Editing a minibinder against a head-to-tail adaptor

The target was a head-to-tail adaptor, or possibly one domain of it: MNPQEAKDALARMSTWQGMSNDEAHDLLGEALEFIASMRTEYGVTYAVASEDPLGGPIEFDTGQWHESRDEARRDFGKVLEEDPEVVRLVGRHVSPLETMTTAVRGERS

The starting binder was a 69-residue minibinder: PPPPSDQEALREILARLREKINRGYFGREELMAFLRQLLAIIARGAELSEDLIEEVEEVAEAREAFRRR

Modelled complex:
Amino acid sequence: MNPQEAKDALARMSTWQGMSNDEAHDLLGEALEFIASMRTEYGVTYAVASEDPLGGPIEFDTGQWHESRDEARRDFGKVLEEDPEVVRLVGRHVSPLETMTTAVRGERS
Amino acid sequence: PPPPSDQEALREILARLREKINRGYFGREELMAFLRQLLAIIARGAELSEDLIEEVEEVAEAREAFRRR
């Protein structure tokens, strides 16, 4: 299961449903396993004051995502030195890699 | 009103799932609600803490055991 498959399932559930309890339990299990199988990447988010006096702080991330929490912690320290309104050490989960295109040397002629 | 974060929503779902597994009973409406909420979190591509992912693994295992009964 991936995010697109989850969207498709939600759309199906929002219309007419013939889904049995067994089917729903199976899909629930698949959803739980997908989340449990995600790998963790670590990064840093921060917020800065908005120029709009009616707006709240604006959230950003550094664009740097690491498999090592220690690397992200170093980035956290660097961002903290810039004195933002708030800085967070965060984790995100990414799906396993999916091959989209393959090119092998010697097989392209 | 501000919506709960994806992590807060998932934590609540897991707590309620664990409760129903421990009681040994799932109502159909509850089952479909759990499924809908969980799929929505996946569909949004939510960023989840490592601790929550580990909790999901534990709940998934508990649910699997419940289904075998």

The site lay mostly on the target's helices. The binder's second helix met a largely nonpolar surface including Ala6, Leu10, Met13, Ala24 and Leu28. Its third helix crossed target Leu32, Ile35 and Ala36, with polar contacts near His25 at one end and the strand residues Tyr42 and His93 at the other. All structures and binding outcomes here were computed, and none was measured.

The variant bearing Leu38→Glu, Ala43→Ile, Ser49→Asp and Glu50→Arg was predicted to fall far short of the starting design. It had no reliable bound structure. Binder Leu38 had rested on target Leu28 and Leu32, so burying a charge there was a plausible cause. The other edits enlarged a side chain beside target Ala6 and altered residues that had hydrogen-bonded to His93 and Tyr42.

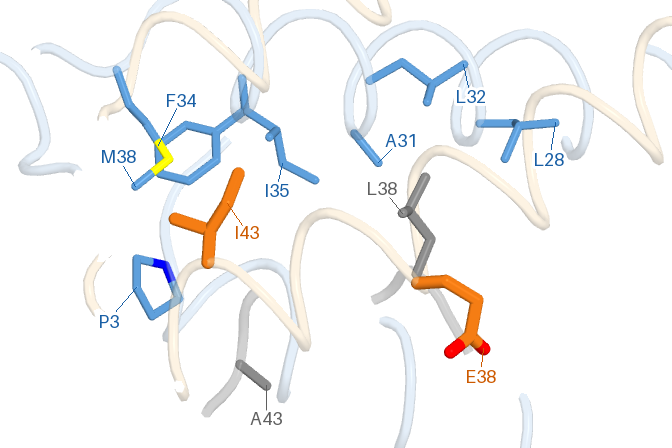
Ala43→Ile and Leu38→Glu, overlaid on the earlier pose near target Pro3, Leu28, Leu32 and Ile35, with old side chains gray, new ones orange and target residues blue. Each close-up shows one of several predicted models, with close polar atoms joined by dashes; the text follows the consensus of the predictions, so the two can differ.

Grafting Phe26→Ile, Leu31→Phe, Arg36→Glu and Ala40→Gly onto the starting design loosened its predicted grip. Binder position 26 lost target His25, and position 31 traded Asn21 for Leu28. Glu36 still lay against target Leu10 and Met13, while Gly40 may have destabilized the binder's second helix.

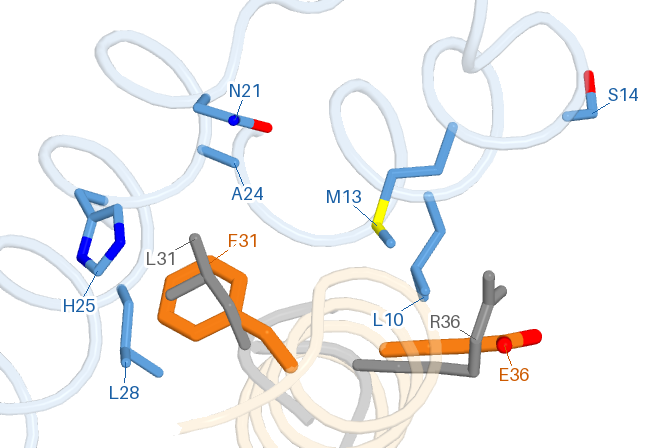
Leu31→Phe and Arg36→Glu near target Leu10, Met13, Ala24, His25 and Leu28.

When Arg28→Ala, Leu35→Gln and Arg67→Glu were introduced, the predicted complex was far weaker, and its arrangement was uncertain. Binder Leu35 had nestled among target Met13, Ala24, Leu27 and Leu28, a poor setting for a polar amide. Alanine could not replace Arg28's hydrogen bonds to target Asn21 and the Met19 backbone, and Glu67 reversed a charge that had paired with target Asp22.

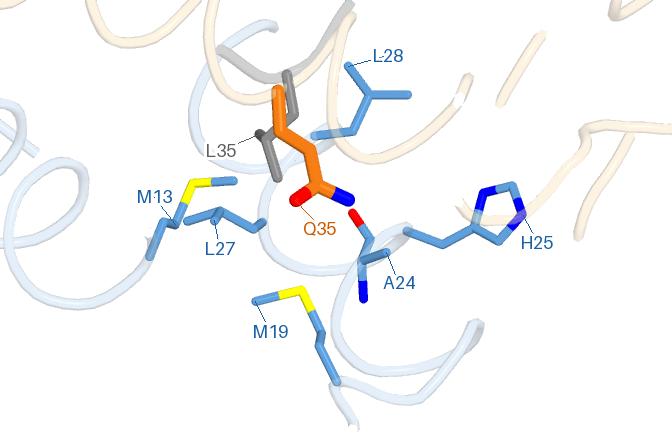
Leu35→Gln among target Met13, Ala24, Leu27 and Leu28.

Had Leu35→Phe, Ala46→Gly and Arg67→Leu been adopted, the starting design would have remained much the better predicted binder. No dependable pose emerged. Phenylalanine kept position 35 nonpolar but may have been too bulky for its pocket, and Leu67 could form no salt bridge. Binder Ala46 had only grazed target Met38.

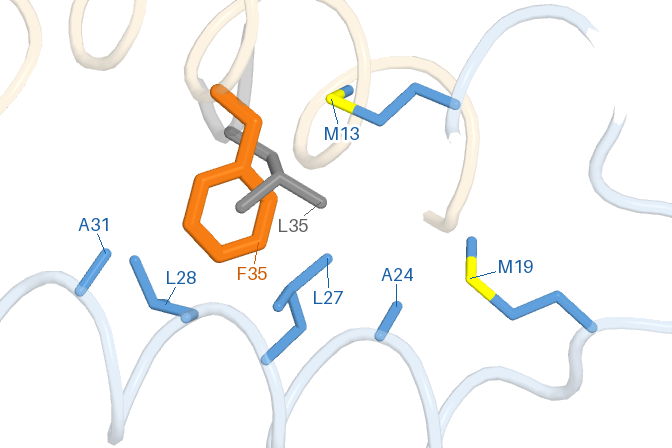
Leu35→Phe among target Met13, Ala24, Leu27, Leu28 and Ala31.

The variant bearing Pro1→Ser, Leu48→Phe and Arg63→Tyr was predicted to outperform the starting design. Tyr63, in the binder's third helix, kept the arginine's hydrogen bond to the target His25 backbone, added one to its side chain, and spread its ring over His25, Leu28, Gly29 and Leu32. Binder Phe48 settled on target Ile35 instead of His93, while Ser1 stayed clear. The tyrosine's blend of packing and polarity was a likely contributor, though it was not tested alone. All three edits were carried forward into the best design so far.

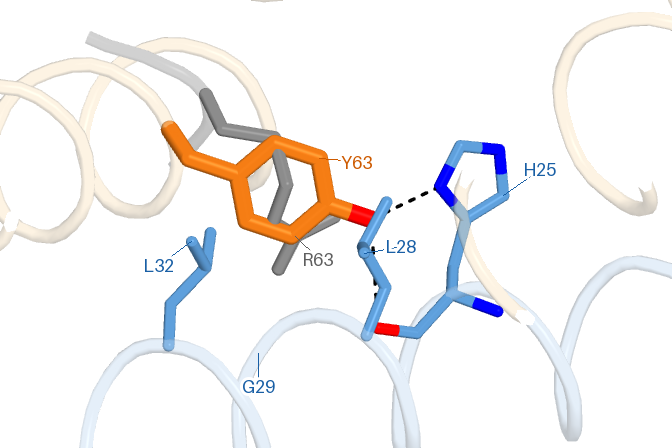
Arg63→Tyr beside target His25, Leu28, Gly29 and Leu32.

Grafting Leu39→Ser, Ile42→Phe, Tyr63→Phe and Arg67→Leu onto the best design so far greatly loosened its predicted grip, leaving no trustworthy pose. Serine was probably too small and polar to replace binder Leu39 against target Met1, Ala6, Ala9 and Leu10, and Phe42 may have crowded the neighboring surface. Tyr63's hydroxyl also went, as did Arg67's salt bridge, by then made with target Asp26.

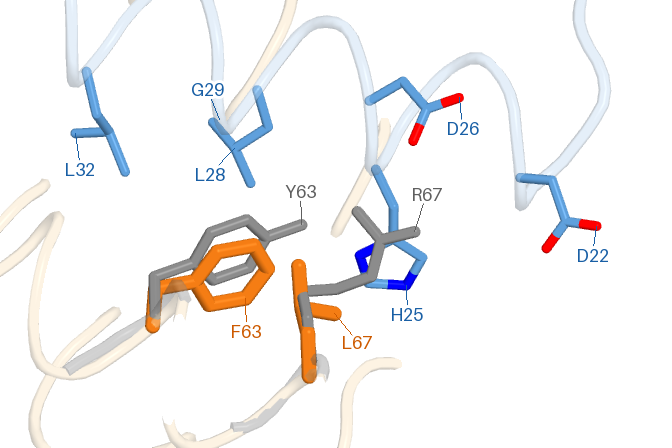
Tyr63→Phe and Arg67→Leu, overlaid on the earlier pose near target Asp22, His25, Asp26 and Leu32.

When Leu17→Lys, Arg28→Val, Leu39→Phe and Ala60→Glu were introduced, the modelled complex was much weaker and could not be placed reliably. Binder Lys17 and Glu60 both put charges near the nonpolar target Leu32. Val28 lacked arginine's hydrogen-bonding group, and Phe39 may have overfilled the space that leucine had occupied.

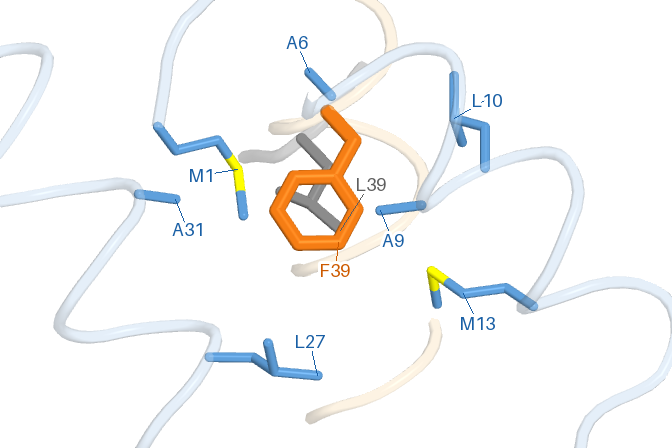
Leu39→Phe near target Met1, Ala6, Ala9 and Leu10.

With Arg28→Ile, Met32→Tyr and Arg67→Asn, the best design so far would have stayed the stronger predicted binder. Binder Ile28 merely leaned on target Asn21, although Tyr32 took over hydrogen bonding to the Met19 backbone. Asn67 still touched target His25 but lost both the bond to its backbone and the Asp26 salt bridge. One new hydrogen bond apparently could not make up for both arginines.

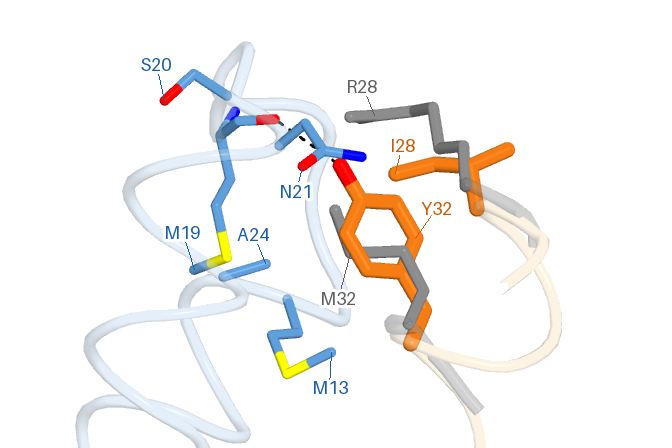
Met32→Tyr and Arg28→Ile near target Met13, Met19, Asn21 and Ala24.

The variant bearing Leu17→Phe, Leu31→Phe and Phe48→Val was predicted to underperform the best design so far. Binder Phe17 reached target Leu28, and Val48 kept hold of Ile35. Phe31 again exchanged target Asn21 for Leu28, while binder Phe26, Met32 and Phe34 each lost a contact. The new rings may have displaced their neighbors.

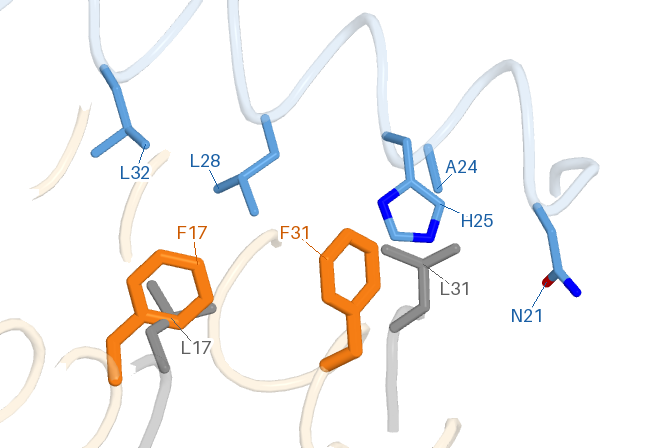
Leu31→Phe and Leu17→Phe near target Asn21, His25, Leu28 and Leu32.

Grafting Ala40→Ile, Ile42→Val, Ile53→Tyr and Val56→Trp onto the best design so far left its predicted grip about the same, and the edits were not kept. Binder Ile40 met target Leu10, Val42 retained isoleucine's partners, and Tyr53 hydrogen-bonded to the backbone of target Ala36 and Met38. However, position 56 lost target Ala36, and binder Arg67 lost its bond to the His25 backbone. Gains and losses may have cancelled.

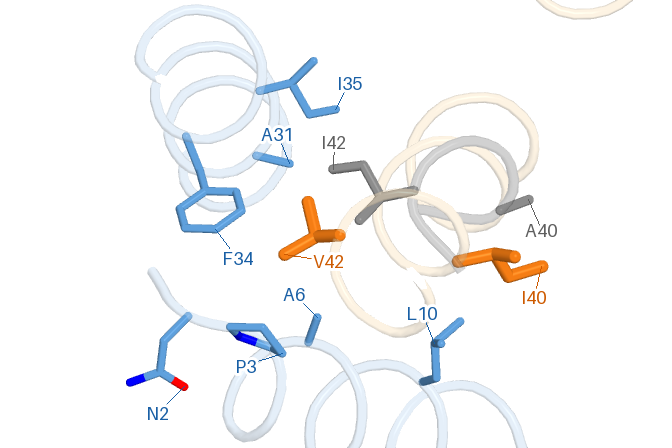
Ile42→Val and Ala40→Ile near target Ala6, Leu10, Phe34 and Ile35.

When Leu31→Met, Tyr63→Asn and Arg67→His were introduced, the computed complex was weaker. Binder Met31 kept leucine's partners, but the short Asn63 touched only target Leu32, and His67 rested on target His25 without a hydrogen bond or salt bridge. The loss of polar contacts around His25 was the likeliest explanation.

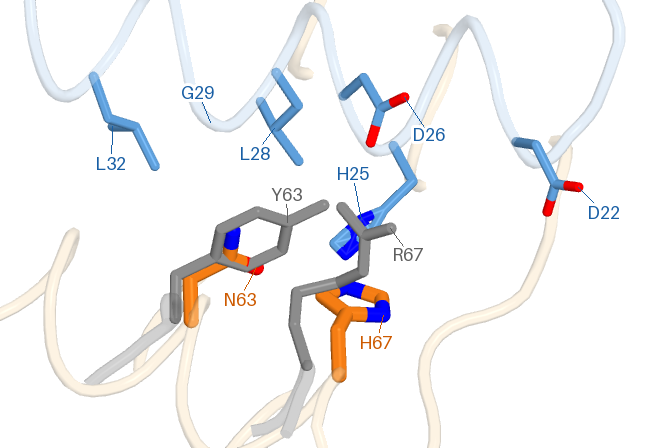
Tyr63→Asn and Arg67→His near target His25, Asp26 and Leu32.

Had Leu35→Ile, Ile42→Phe, Glu50→Tyr and Val56→Leu gone ahead, the best design so far would have remained far ahead in predicted binding. Binder Ile35 kept the same partners, and Tyr50 reached target Tyr42 and Arg69. But Phe42 left target Ala6 and Ala31 for Met38, and Leu56 lost Leu32 and Ala36. Binder Arg28 also lost its bond to target Asn21, suggesting that the second helix had shifted.

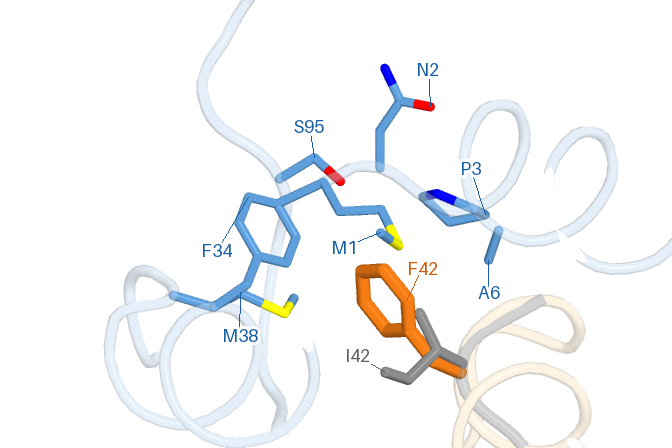
Ile42→Phe near target Ala6, Phe34 and Met38, with the earlier binder overlaid on the new pose.

The variant bearing Leu31→Val, Glu57→Ile and Tyr63→Gln was predicted to perform far below the best design so far. Binder Gln63 preserved the hydrogen bonds to target His25 but packed only against Leu32, hinting that tyrosine's ring mattered too. Ile57 rested on target Ala36, while binder Val31 and Arg28 both lost their hold on target Asn21.

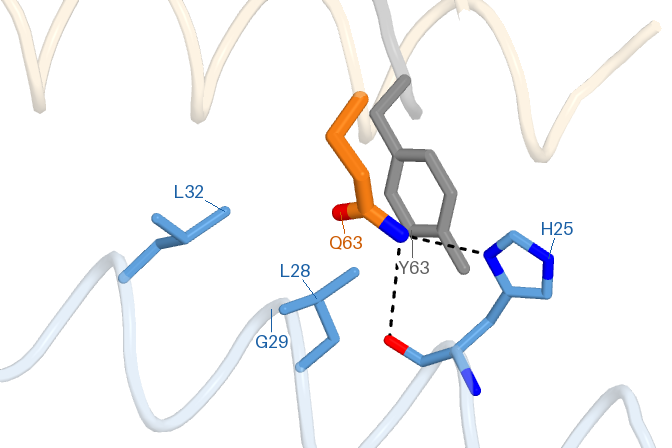
Tyr63→Gln beside target His25, Leu28, Gly29 and Leu32.

Grafting Pro3→Leu, Gly45→Glu, Glu50→Pro and Glu57→Arg onto the best design so far improved its predicted grip. Binder Leu3 stayed away from the target, but the other edits made contacts where there had been little or none. Glu45 met target Pro3, and Arg57 lay against Ala36 and hydrogen-bonded to its backbone. Pro50 rested on target Thr40 and Tyr42 from the start of the third helix, where proline is generally well tolerated. All four were carried forward, their separate contributions unknown.

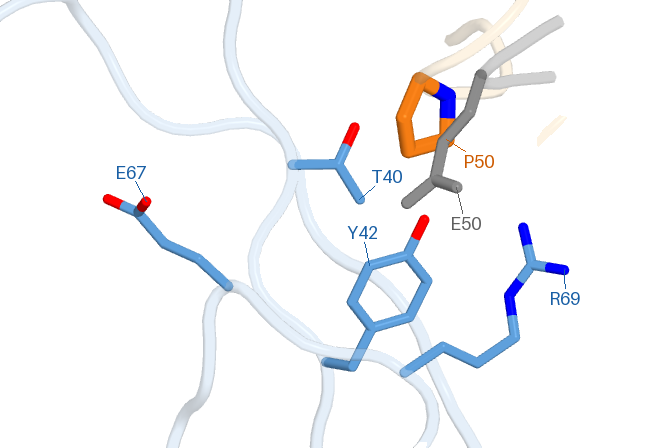
Glu50→Pro near target Thr40, Tyr42, Glu67 and Arg69.

When Phe34→Leu, Pro50→Glu, Asp51→Glu and Ala62→Glu were introduced, the predicted complex was essentially no different, and the edits were set aside. Binder Glu50 replaced proline's packing with a hydrogen bond to target Tyr42, suggesting that proline was not essential. Position 34 lost target Leu28, and binder Glu51 and Glu62 made no lasting contact.

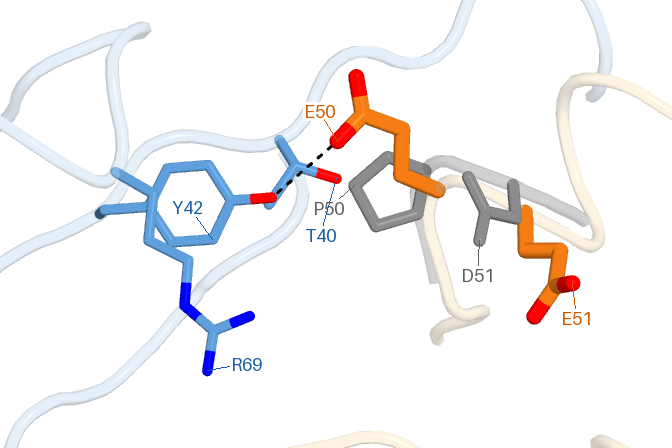
Pro50→Glu and Asp51→Glu near target Thr40, Tyr42 and Arg69.

With Pro50→Leu, Val56→Trp, Ala60→Val and Arg67→His, the best design so far would have stayed much the stronger predicted binder. The contacts did not explain so large a drop. The first three edits kept or extended their packing, and Trp56 had already appeared in a neutral variant. Binder His67 offered target Asp26 a hydrogen bond instead of a salt bridge and lost the bond to the His25 backbone, which may have contributed.

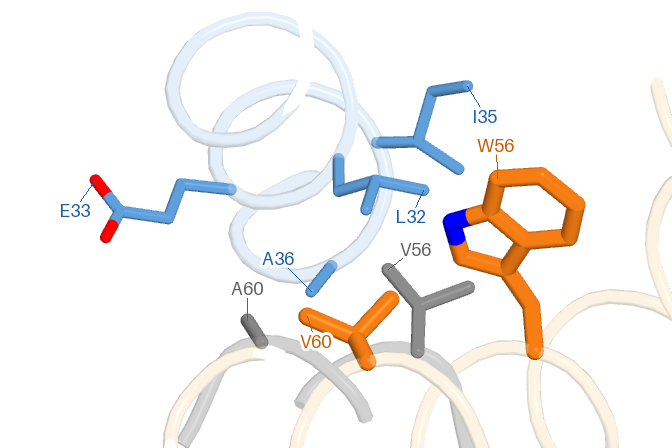
Val56→Trp and Ala60→Val near target Leu32, Glu33, Ile35 and Ala36.

The variant bearing Leu39→Gln, Ala43→Ile, Glu45→Gln and Phe48→Tyr was predicted to bind far less well than the best design so far. Binder Gln39 hydrogen-bonded to the target Leu10 backbone but abandoned Met1, Ala6 and Ala9, and Ile43 moved from Lys7 to Leu10. Positions 45 and 48 lost target Pro3 and Ile35, respectively. The second helix appeared to have slipped from its nonpolar seat.

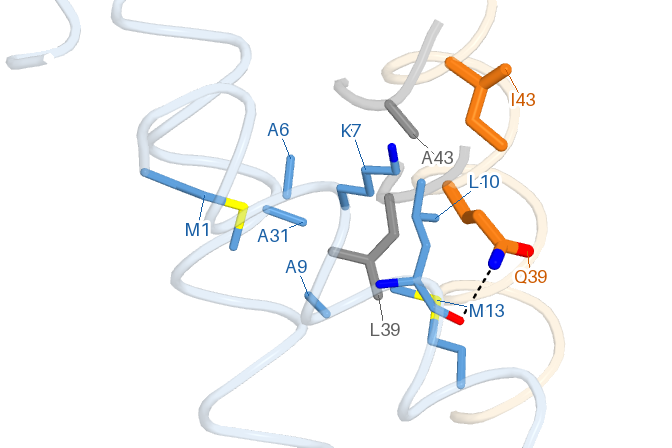
Leu39→Gln and Ala43→Ile near target Ala6, Lys7, Leu10 and Met13.

The best design overall carried Pro1→Ser, Pro3→Leu, Gly45→Glu, Leu48→Phe, Glu50→Pro, Glu57→Arg and Arg63→Tyr. It had a confidently modelled interface and was predicted to bind far better than the start: SPLPSDQEALREILARLREKINRGYFGREELMAFLRQLLAIIAREAEFSPDLIEEVREVAEAYEAFRRR

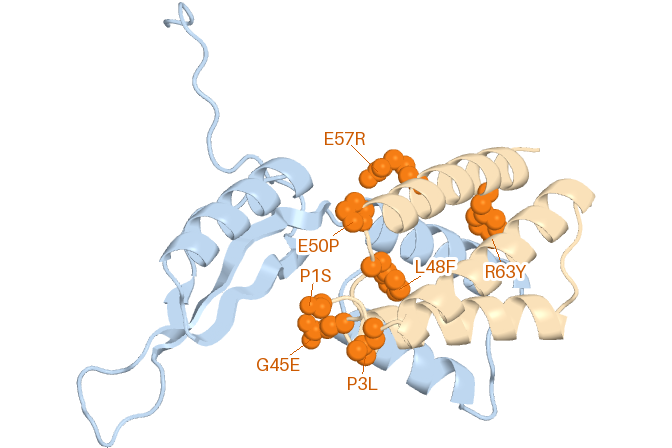
The whole final complex, with the target pale blue, the binder pale orange and side chains that differ from the start as orange spheres.

Because edits always came in groups, the lessons for single positions are inferences. The predictions favored a core of medium-sized aliphatic side chains on the binder's second helix: leucine at 31, 35, 38 and 39, and isoleucine or valine at 42, covering the target from Ala6 to Ile35. Around it they favored Arg28 for hydrogen bonds to target Met19 and Asn21, Tyr63 for both packing and hydrogen bonding at His25, and Arg67 beside His25 and Asp26. Phe48 on target Ile35, Glu45 on Pro3 and Arg57 on Ala36 accompanied predicted gains, while binder position 50 accepted proline or glutamate facing Tyr42. The predictions argued against polar residues or aromatic rings in the aliphatic core, charges beside target Leu32, and replacing Arg28, Tyr63 or Arg67.